User: This site sets a mixed chemical problem. It is a mostly helical surface where greasy leucines, valines and alanines sit beside charged glutamates and arginines, so a binder must cover the grease and still answer the charges. The target is a type III secretion system chaperone from Pseudochelatococcus lubricantis, and the binder is a 69-residue minibinder.
Target sequence: MSTLADPTFLFSEFGRKLGLPDLKLDDNNAIRLTFDDIVIDAQYDPDKRHLILLSVIGNLPAAVDTERYANLLEVNLAGLLVGTGAIGLDRQENRLIYADHLSFEGLEQAAFEEFFRQSVNVAEAWRNLISSREFTADARPDAVSAGEQLASLRV
Starting binder sequence: SDPASPERLTLTDRDGKPHDLTLIFIVYKTAERSLVVREGIDDEGFTYPVAVIFVNEDGEWRVELAALL

Co-folded model of the target and the binder:
């Protein structure tokens, strides 16, 4: 038995709360939303009854070494243990892309809207990581004892 | 202190804002390196997870990277 979540209704109600009248999927079942400077591209697949979400995070620095890719993969692993989205690499444009999906089985409006909120927050977190000094610059060693850690947390 | 310590860990972000982080779970830990997930509580009372990578250098643990998830 499937629950008949209606993407037309879900997006319409989401748009009303955002002050965006007539928010709807286009003829390709796709939509683009911008939250400040985070761009979310989503596409509904009616056969699988799920929404695919992509957000281009940004270009990686030109001189990304193996350790930086390993750090990205380690953070991605931790993210998969607390959520469902993940990063991937667009090698053509050297861009980091965040991707997730949302099943429409039993989906309610609140969960639909929360998915976008969480996705924007995660995309922003990834962008902060790849733009950070620790990721982009020549690192200088910081000597920090475990009891006196003074590391930067990117927010 | 120990990356797996149950005591809260305070890390400061680049804007100078402190984050008090409580251990949720350990992804892995070796003598030299560890990856853990910790959790903070924001000003509105919501939890947020943080990945923390530690490196042990000469018996001293330091944070190599901390990232919101």
């Amino acid at each position: 038995m499937s629950t008949l979540a209606d993407p037309t209704f879900l997006f319409s109600e989401f748009g009303r709360k955002l002050g965006l009248p007539d928010l709807k999927l286009d003829d390709n079942n796709a939509i683009r939303l911008t939250f400040d400077d985070i761009v979310i591209d989503a596409q509904y697949d009616p056969d699988k009854r799920h929404l695919i979400l992509l957000s281009v995070i940004g270009n990686l620095p030109a001189a990304v070494d193996t350790e930086r890719y390993a750090n990205l993969l380690e953070v991605n692993l931790a993210g998969l243990l607390v959520g469902t989205g993940a990063i991937g690499l667009d090698r053509q444009e050297n861009r980091l892309i965040y991707a997730d999906h949302l099943s429409f089985e039993g989906l309610e409006q609140a969960a639909f809207e929360e998915f976008f909120r969480q996705s924007v927050n995660v995309a922003e977190a990834w962008r902060n990581l790849i733009s950070s000094r620790e990721f982009t610059a020549d690192a200088r060693p910081d000597a920090v004892s475990a009891g006196e850690q003074l590391a930067s947390l990117r927010v | 202190s120990d990356p797996a310590s149950p005591e809260r860990l305070t890390l400061t972000d680049r804007d100078g804002k402190p984050h008090d982080l409580t251990l949720i779970f350990i992804v892995y830990k070796t003598a030299e390196r560890s990856l853990v997930v910790r959790e903070g509580i924001d000003d509105e009372g919501f939890t947020y997870p943080v990945a923390v990578i530690f490196v042990n250098e000469d018996g001293e643990w330091r944070v190599e990277l901390a990232a919101l998830l």
How does the starting design meet the site?

Expert: It does so mainly through its strands. Binder residues Phe25, Val27, Leu35 and Val37 cover target residues around Leu77, Ala78, Leu81 and Val82, while Tyr28 and Arg33 engage the target's Glu74. Leu65 and Ala67, near the binder's C-terminus, meet Leu129. Structures and effects alike are computed, the effects from interface scores, and none is measured by experiment.

User: Take a mutant with Tyr28 to His in strand 2 and Ala67 to Tyr in strand 5. In the reference, Tyr28 hydrogen-bonds to the target's Glu74, and Ala67 rests against Val75 and Leu129. What follows?

Expert: The mutant ranks far worse, so the starting design remains the reference. The model finds no placement it trusts, so no new contacts can be read. Bulky tyrosine may not fit where small alanine sits, though the pair doesn't show which mutation matters more.

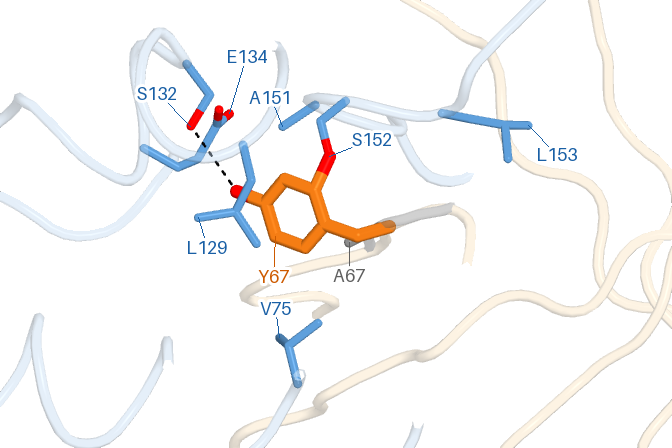
Ala67 to Tyr, with the old side chain in gray, the new one in orange and target residues including Val75 and Leu129 in blue. Here and below, any dashes link polar atoms that lie close in one sampled model; the description keeps to bonds found in a majority of the models.

User: Now Val63 to Ile and Leu68 to Pro, both in strand 5. Val63 only grazes the target's Gln149, and Leu68 lies against Arg154.

Expert: Predicted binding is improved, and both mutations carry forward into the reference. Ile63 has no lasting contact, while Pro68 now sits against Leu153. Trading a charged neighbor for a greasy one may help a nonpolar side chain, but the two mutations are not separated.

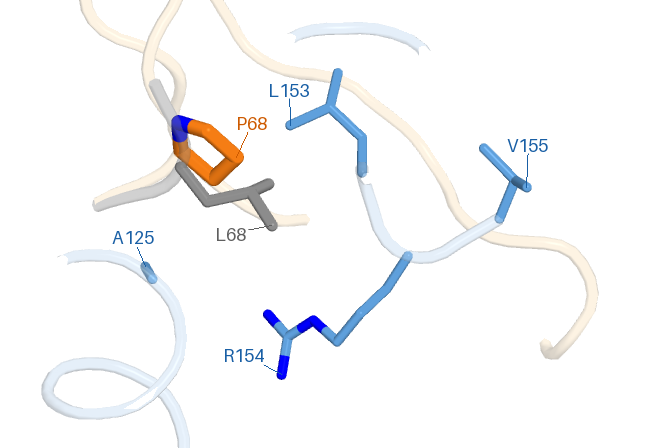
Leu68 to Pro, shown with target residues Ala125, Leu153, Arg154 and Val155.

User: On that reference, consider Thr12 to Arg in strand 1 with Pro49 to Val in strand 4. Thr12 lightly touches the target's Leu150, and Pro49 lightly touches Val82.

Expert: This one ranks worse, and the reference stands. Arg12 skims Gly147, Val49 still only skims Val82, and the pose shifts so that the binder's Leu35 loses Ala78. That lost greasy contact may contribute to the drop.

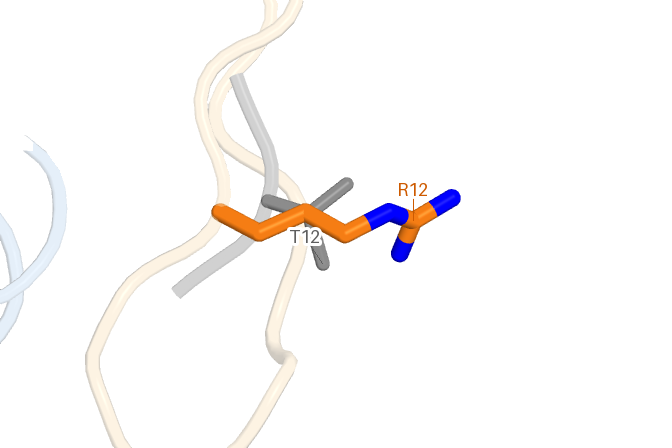
Thr12 to Arg, with no target residue close enough to be drawn.

User: What about Glu7 to Pro, in a loop, and Thr47 to Ser in strand 4? Neither original residue has a steady target contact.

Expert: By the model, this mutant is far less likely to bind, and the reference is unchanged. The pose moves, Pro7 brushes Ala146, and Ser47 still touches nothing steadily. These contacts don't explain so large a loss.

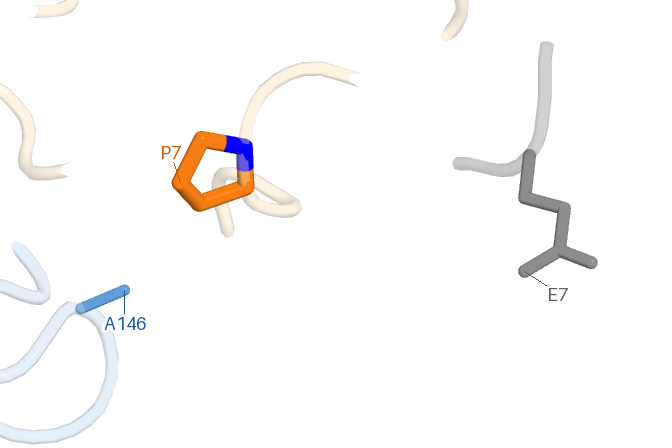
Glu7 to Pro, with the old binder laid onto the new pose and the target's Ala146 drawn.

User: Next, Leu11 to Tyr in strand 1 and Leu65 to Phe in strand 5. Leu11 skims the target's Leu150, and Leu65 sits against Asn71 and Leu129.

Expert: The pair is computed to be unfavorable, so neither mutation is kept. Yet Phe65 reaches more of the target: Arg68, Asn71, Leu72, Val75, Leu129 and Phe135. Tyr11 only grazes Gly147. In the shifted pose, Ala67 loses Leu129 and the binder's Leu69 loses Val82, so the larger aromatic ring may gain its contacts at its neighbors' expense.

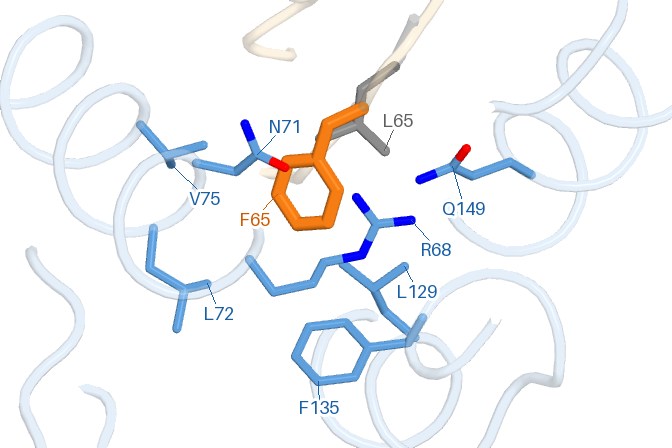
Leu65 to Phe, shown with target residues including Asn71, Val75, Leu129 and Phe135.

User: And Leu65 to Pro with Ala67 to Lys? The reference has Leu65 on Asn71 and Leu129, and Ala67 on Val75 and Leu129.

Expert: Predicted binding is reduced severely, and the reference holds. The model gives no dependable pose, so the new contacts are unknown. Lysine puts a long, charged side chain where a small nonpolar one met Val75 and Leu129, which may be costly. Pro65 could be equally to blame.

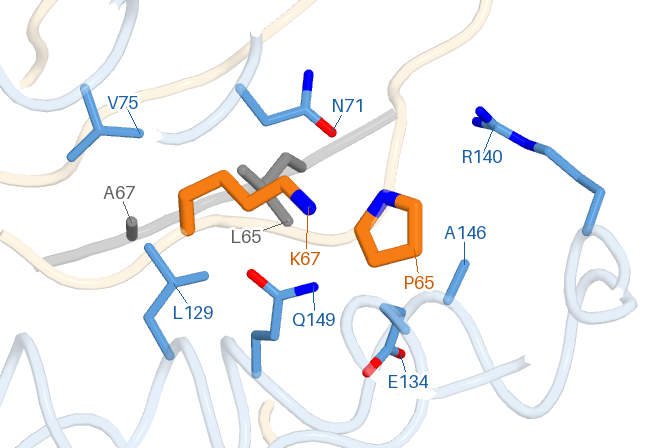
Leu65 to Pro and Ala67 to Lys, laid onto the earlier design's pose with target residues including Asn71, Val75 and Leu129.

User: Suppose residue 67 stays nonpolar: Ala67 to Val, alongside Lys17 to Glu in strand 2. Lys17 grazes the target's Val155, and Ala67 keeps its place against Val75 and Leu129.

Expert: Even so, the mutant ranks far worse and is set aside. No reliable pose emerges. Valine is only modestly larger than alanine, so room at residue 67 may be tight, but the charge reversal at residue 17 could also be responsible.

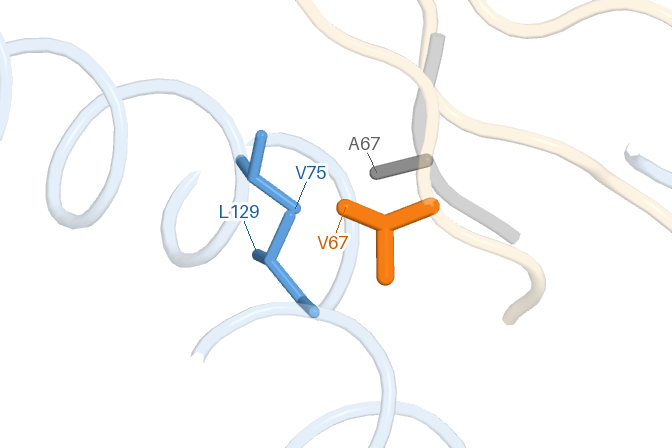
Ala67 to Val, shown with target residues Val75 and Leu129.

User: Then Leu65 to Lys and Ala67 to Leu, which alters the same two contacts with Asn71, Val75 and Leu129?

Expert: It is computed to be strongly unfavorable, and the reference stays put. Once more the model can't place the binder with confidence. A charged lysine is a poor match for the greasy Leu129 that Leu65 covers, which may account for part of the loss.

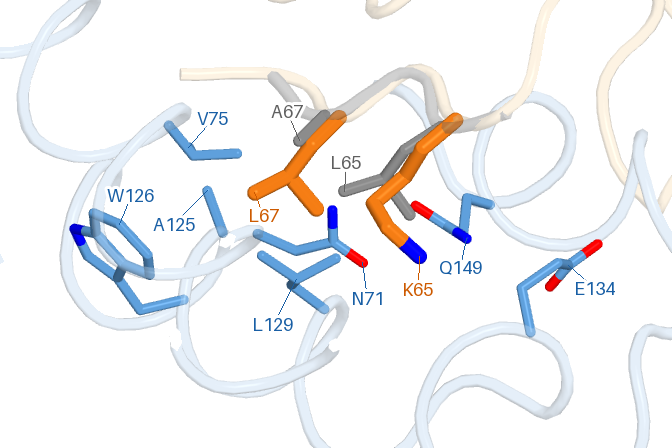
Leu65 to Lys and Ala67 to Leu, laid onto the earlier design's pose with target residues including Asn71, Val75 and Leu129.

User: Turn to Tyr28 to Asp in strand 2 and Ile53 to Pro in strand 4. Tyr28 hydrogen-bonds to the target's Glu74, and Ile53 also lies against Glu74.

Expert: The model makes this mutant far less likely to bind, so both mutations are dropped. It offers no trustworthy pose. Asp28 would bring a negative charge toward negative Glu74, a plausible source of repulsion, but the effect of Pro53 is mixed in.

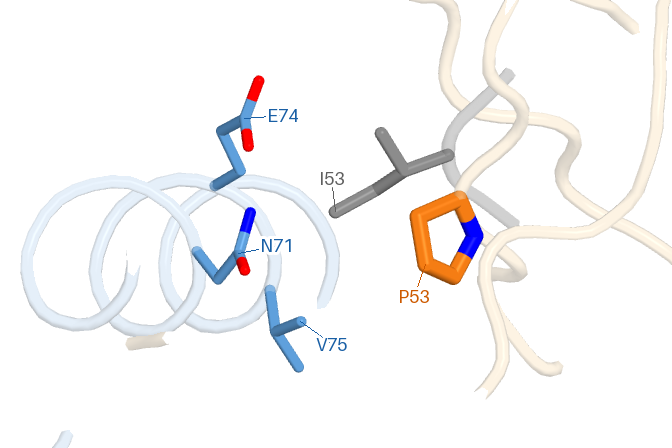
Ile53 to Pro, laid onto the earlier design's pose with target residues Asn71, Glu74 and Val75.

User: Try Arg14 to Met, in a loop, with Pro68 to Val. Arg14 sits against the target's Ala151, and Pro68 against Leu153.

Expert: Predicted binding is essentially unchanged, so the reference keeps Arg14 and Pro68. Val68 still covers Leu153, which may be why little is lost there. Met14 only skims Gln149 and Leu150, while the binder's Leu11 and Ile63 gain contact with Glu148, and Thr12 gains a backbone hydrogen bond with Leu150.

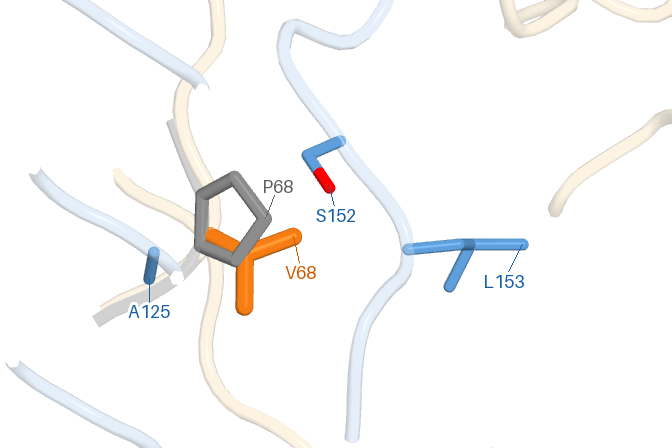
Pro68 to Val, shown with target residues Ala125, Ser152 and Leu153.

User: How about Phe25 to Leu in strand 2 and Arg33 to Leu in strand 3? Phe25 covers the target's Leu81 and Val82, and Arg33 forms a salt bridge with Glu74.

Expert: The mutant ranks far worse, leaving the reference as it is. There is no confident placement to interpret. Leu33 has no charge with which to answer Glu74, a likely cost, though the change at residue 25 is not ruled out.

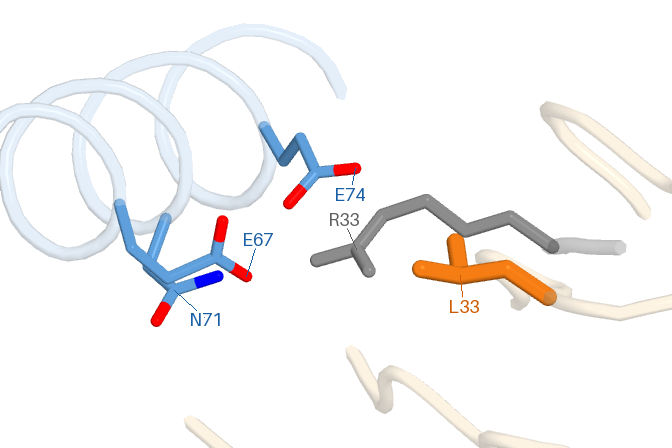
Arg33 to Leu, laid onto the earlier design's pose with target residues Glu67, Asn71 and Glu74.

User: Now Lys29 to Asp in strand 2, again with Ile53 to Pro. Lys29 has no steady target contact, while Ile53 rests against Glu74.

Expert: Predicted binding falls sharply, and the reference survives. The pose is again too uncertain to read. Pro53 has now failed with two different partners; proline lacks the backbone hydrogen that strands commonly use in pairing, which may be the problem, but neither mutant tests it alone.

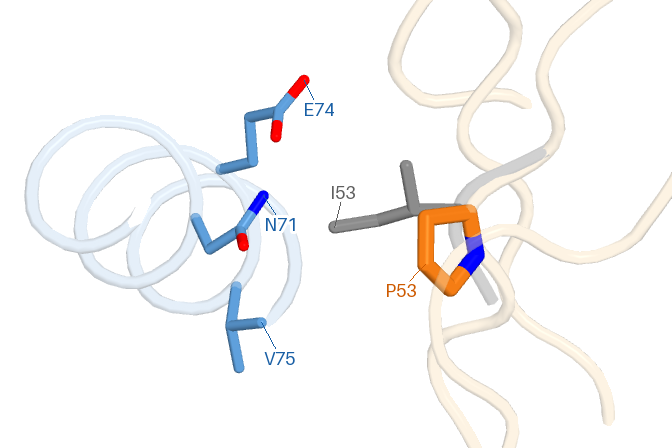
Ile53 to Pro, laid onto the earlier design's pose with Asn71, Glu74 and Val75 of the target.

User: Glu64, in strand 5, lies near the target's like-charged Glu67 and Glu74 but hydrogen-bonds to Asn71. What if it becomes Lys, with Asp42 to Thr in strand 3, where Asp42 has no steady contact?

Expert: That mutant ranks worse, so Glu64 and Asp42 remain. Lys64 only skims Glu67 and Asn71, and Thr42 touches nothing steadily. Removing the like charges does not bring a predicted gain; the weakened polar contact with Asn71 may matter. The pose also shifts, and Ala67 exchanges Leu129 for Trp126.

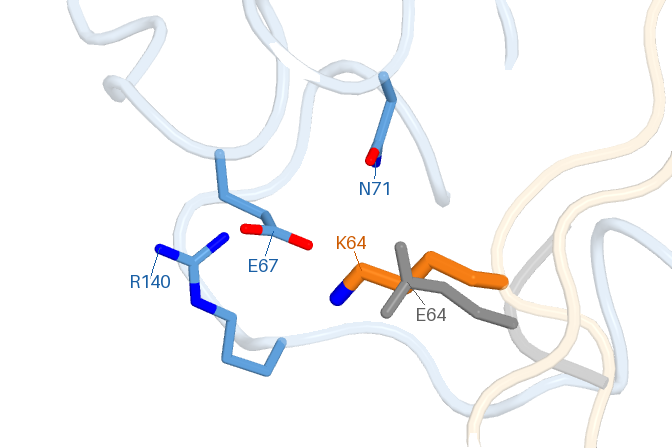
Glu64 to Lys, shown with target residues Glu67, Asn71 and Arg140.

User: What of Asp42 to Glu and Tyr48 to Asp, in strands 3 and 4? Asp42 has no steady contact, and Tyr48 lightly touches the target's Leu153 and Arg154.

Expert: By the model, it is much less likely to bind, and the reference is retained. No credible pose comes out. Asp48 gives up an aromatic ring beside greasy Leu153, a possible cost, although the old contact was slight.

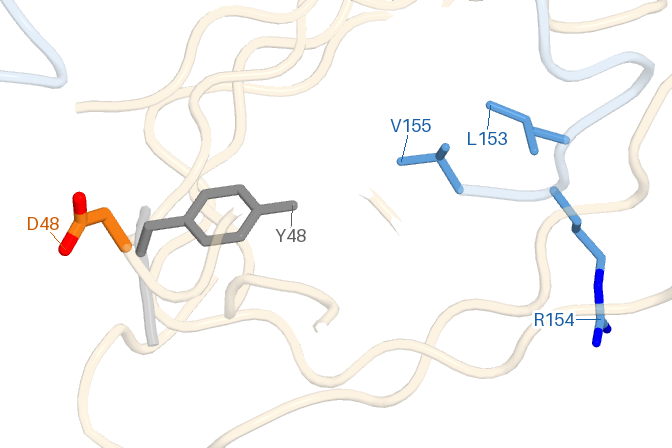
Tyr48 to Asp, shown with target residues Leu153, Arg154 and Val155.

User: A subtler pair is Asp13 to Thr in strand 1 and Val27 to Ile in strand 2. Asp13 has no steady contact, and Val27 covers the target's Leu77 and Leu81.

Expert: Subtle or not, it is computed to be strongly unfavorable, and neither mutation is kept. Ile27 meets Ala78 and Leu81 but no longer Leu77, Leu35 loses Ala78 as the pose shifts, and Thr13 remains without steady contact. The extra bulk of isoleucine may disturb a close fit.

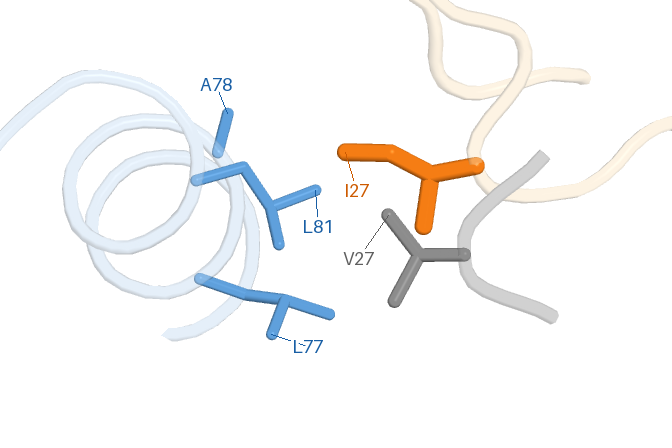
Val27 to Ile, shown with target residues Leu77, Ala78 and Leu81.

User: Consider Tyr28 to Phe and Arg33 to Ile. Tyr28's hydrogen bond and Arg33's salt bridge both go to the target's Glu74.

Expert: The result ranks far worse, so the reference keeps both residues. The model settles on no reliable pose. Phenylalanine lacks tyrosine's hydroxyl and isoleucine lacks a charge, so Glu74 probably loses both polar partners together.

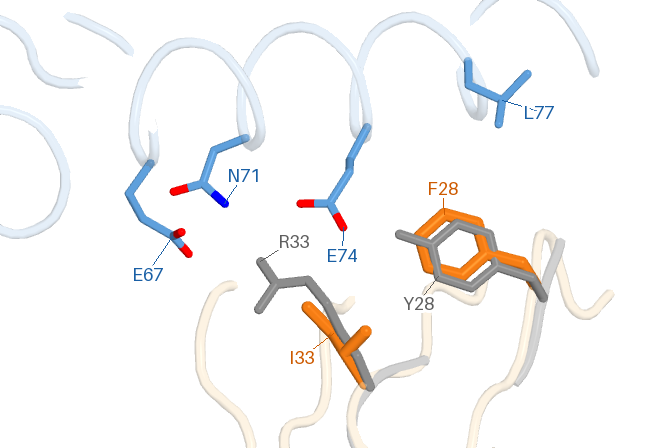
Tyr28 to Phe and Arg33 to Ile, laid onto the earlier design's pose with Glu67, Asn71, Glu74 and Leu77 of the target.

User: Next come two lysines: Phe25 to Lys in strand 2 and Pro49 to Lys in strand 4. Phe25 covers the target's Leu81 and Val82, and Pro49 barely reaches Val82.

Expert: This mutant is more likely to bind, by the model, and both lysines enter the reference. Lys25 still covers Leu81 and Val82, and Lys49 now rests firmly against Val82. Lysine's long carbon chain can probably cover grease while its charge stays near water. The pose shifts too: Asp42 gains a salt bridge with Arg117, Val27 gains Ala78 and Val37 gains Val82, while Ala67 loses Leu129 and Leu69 loses Val82.

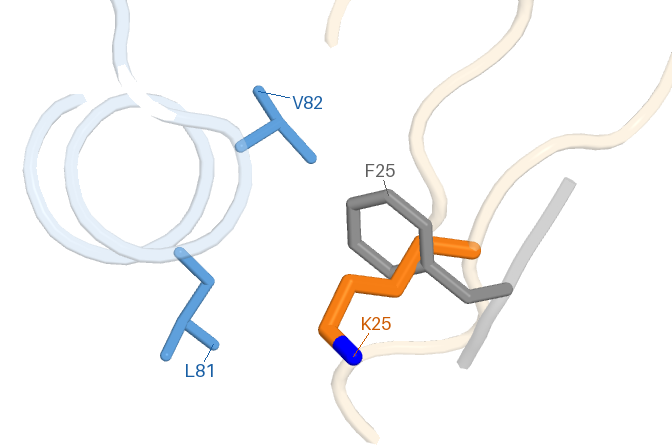
Phe25 to Lys, shown with target residues Leu81 and Val82.

User: With the lysines in place, what about Leu35 to Met in strand 3 and Ile53 to Glu in strand 4? Leu35 lies against the target's Glu74 and Ala78, and Ile53 against Asn71 and Glu74.

Expert: Predicted binding is greatly reduced, and the reference is unchanged. The new pose can't be trusted. Glu53 would place a negative charge near Glu74, which may repel it; the part played by Met35 is unresolved.

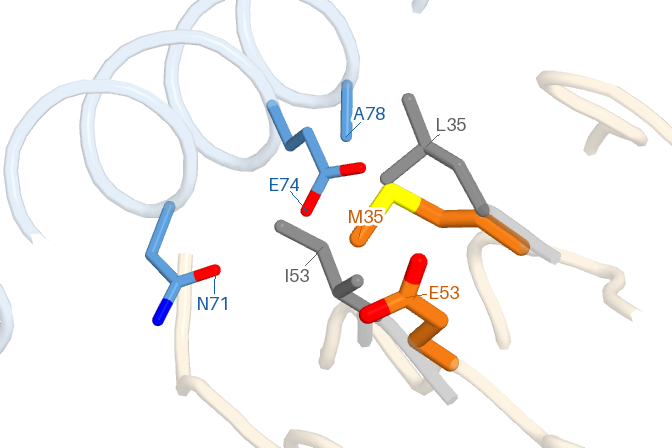
Leu35 to Met and Ile53 to Glu, shown with target residues Asn71, Glu74 and Ala78.

User: Which design finishes best overall?

Expert: It is the one carrying Val63 to Ile, Leu68 to Pro, Phe25 to Lys and Pro49 to Lys. It ranks far better than the starting design, with a confident predicted interface.
Final binder sequence: SDPASPERLTLTDRDGKPHDLTLIKIVYKTAERSLVVREGIDDEGFTYKVAVIFVNEDGEWRIELAAPL

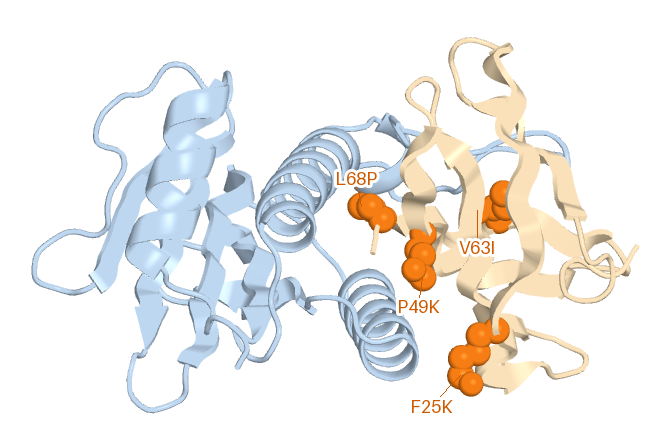
The whole final complex, with the target in pale blue, the binder in pale orange and the side chains that differ from the start as orange spheres.

User: So what does this target want from a binder?

Expert: The predictions favor a greasy center with well-placed charges around it. Val27, Leu35 and Val37 cover Leu77, Ala78, Leu81 and Val82 of the target, and even the small step from Val27 to Ile accompanies a large loss. At residues 25 and 49, lysine looks suitable beside Leu81 and Val82, though the two were only tried together.

Glu74 favors polar partners. Keep Tyr28 and Arg33: every mutant that replaces either ranks far worse, though always with a second mutation. Asp42 is worth keeping for its modelled salt bridge with Arg117, and Glu64 for its hydrogen bond to Asn71, despite the nearby Glu67. Ile53 should stay nonpolar; proline and glutamate there both accompany large losses.

Near the C-terminus, Leu65 suits Leu129 and Phe135, and more contact is not automatically better, as Phe65 shows. Residue 67 favors small alanine, since valine, leucine, lysine and tyrosine all coincide with large drops. Residue 68 is more forgiving: proline came in with a predicted gain, and valine does about as well. In the final model, Pro68 sits against Val122, Ala125 and Trp126, and its backbone hydrogen-bonds to Trp126. Avoid, then, added bulk at residues 27 and 67, lost polar partners for Glu74, and new negative charge beside it. Because mutations came in pairs, these remain preferences of the model, not proven rules for single residues.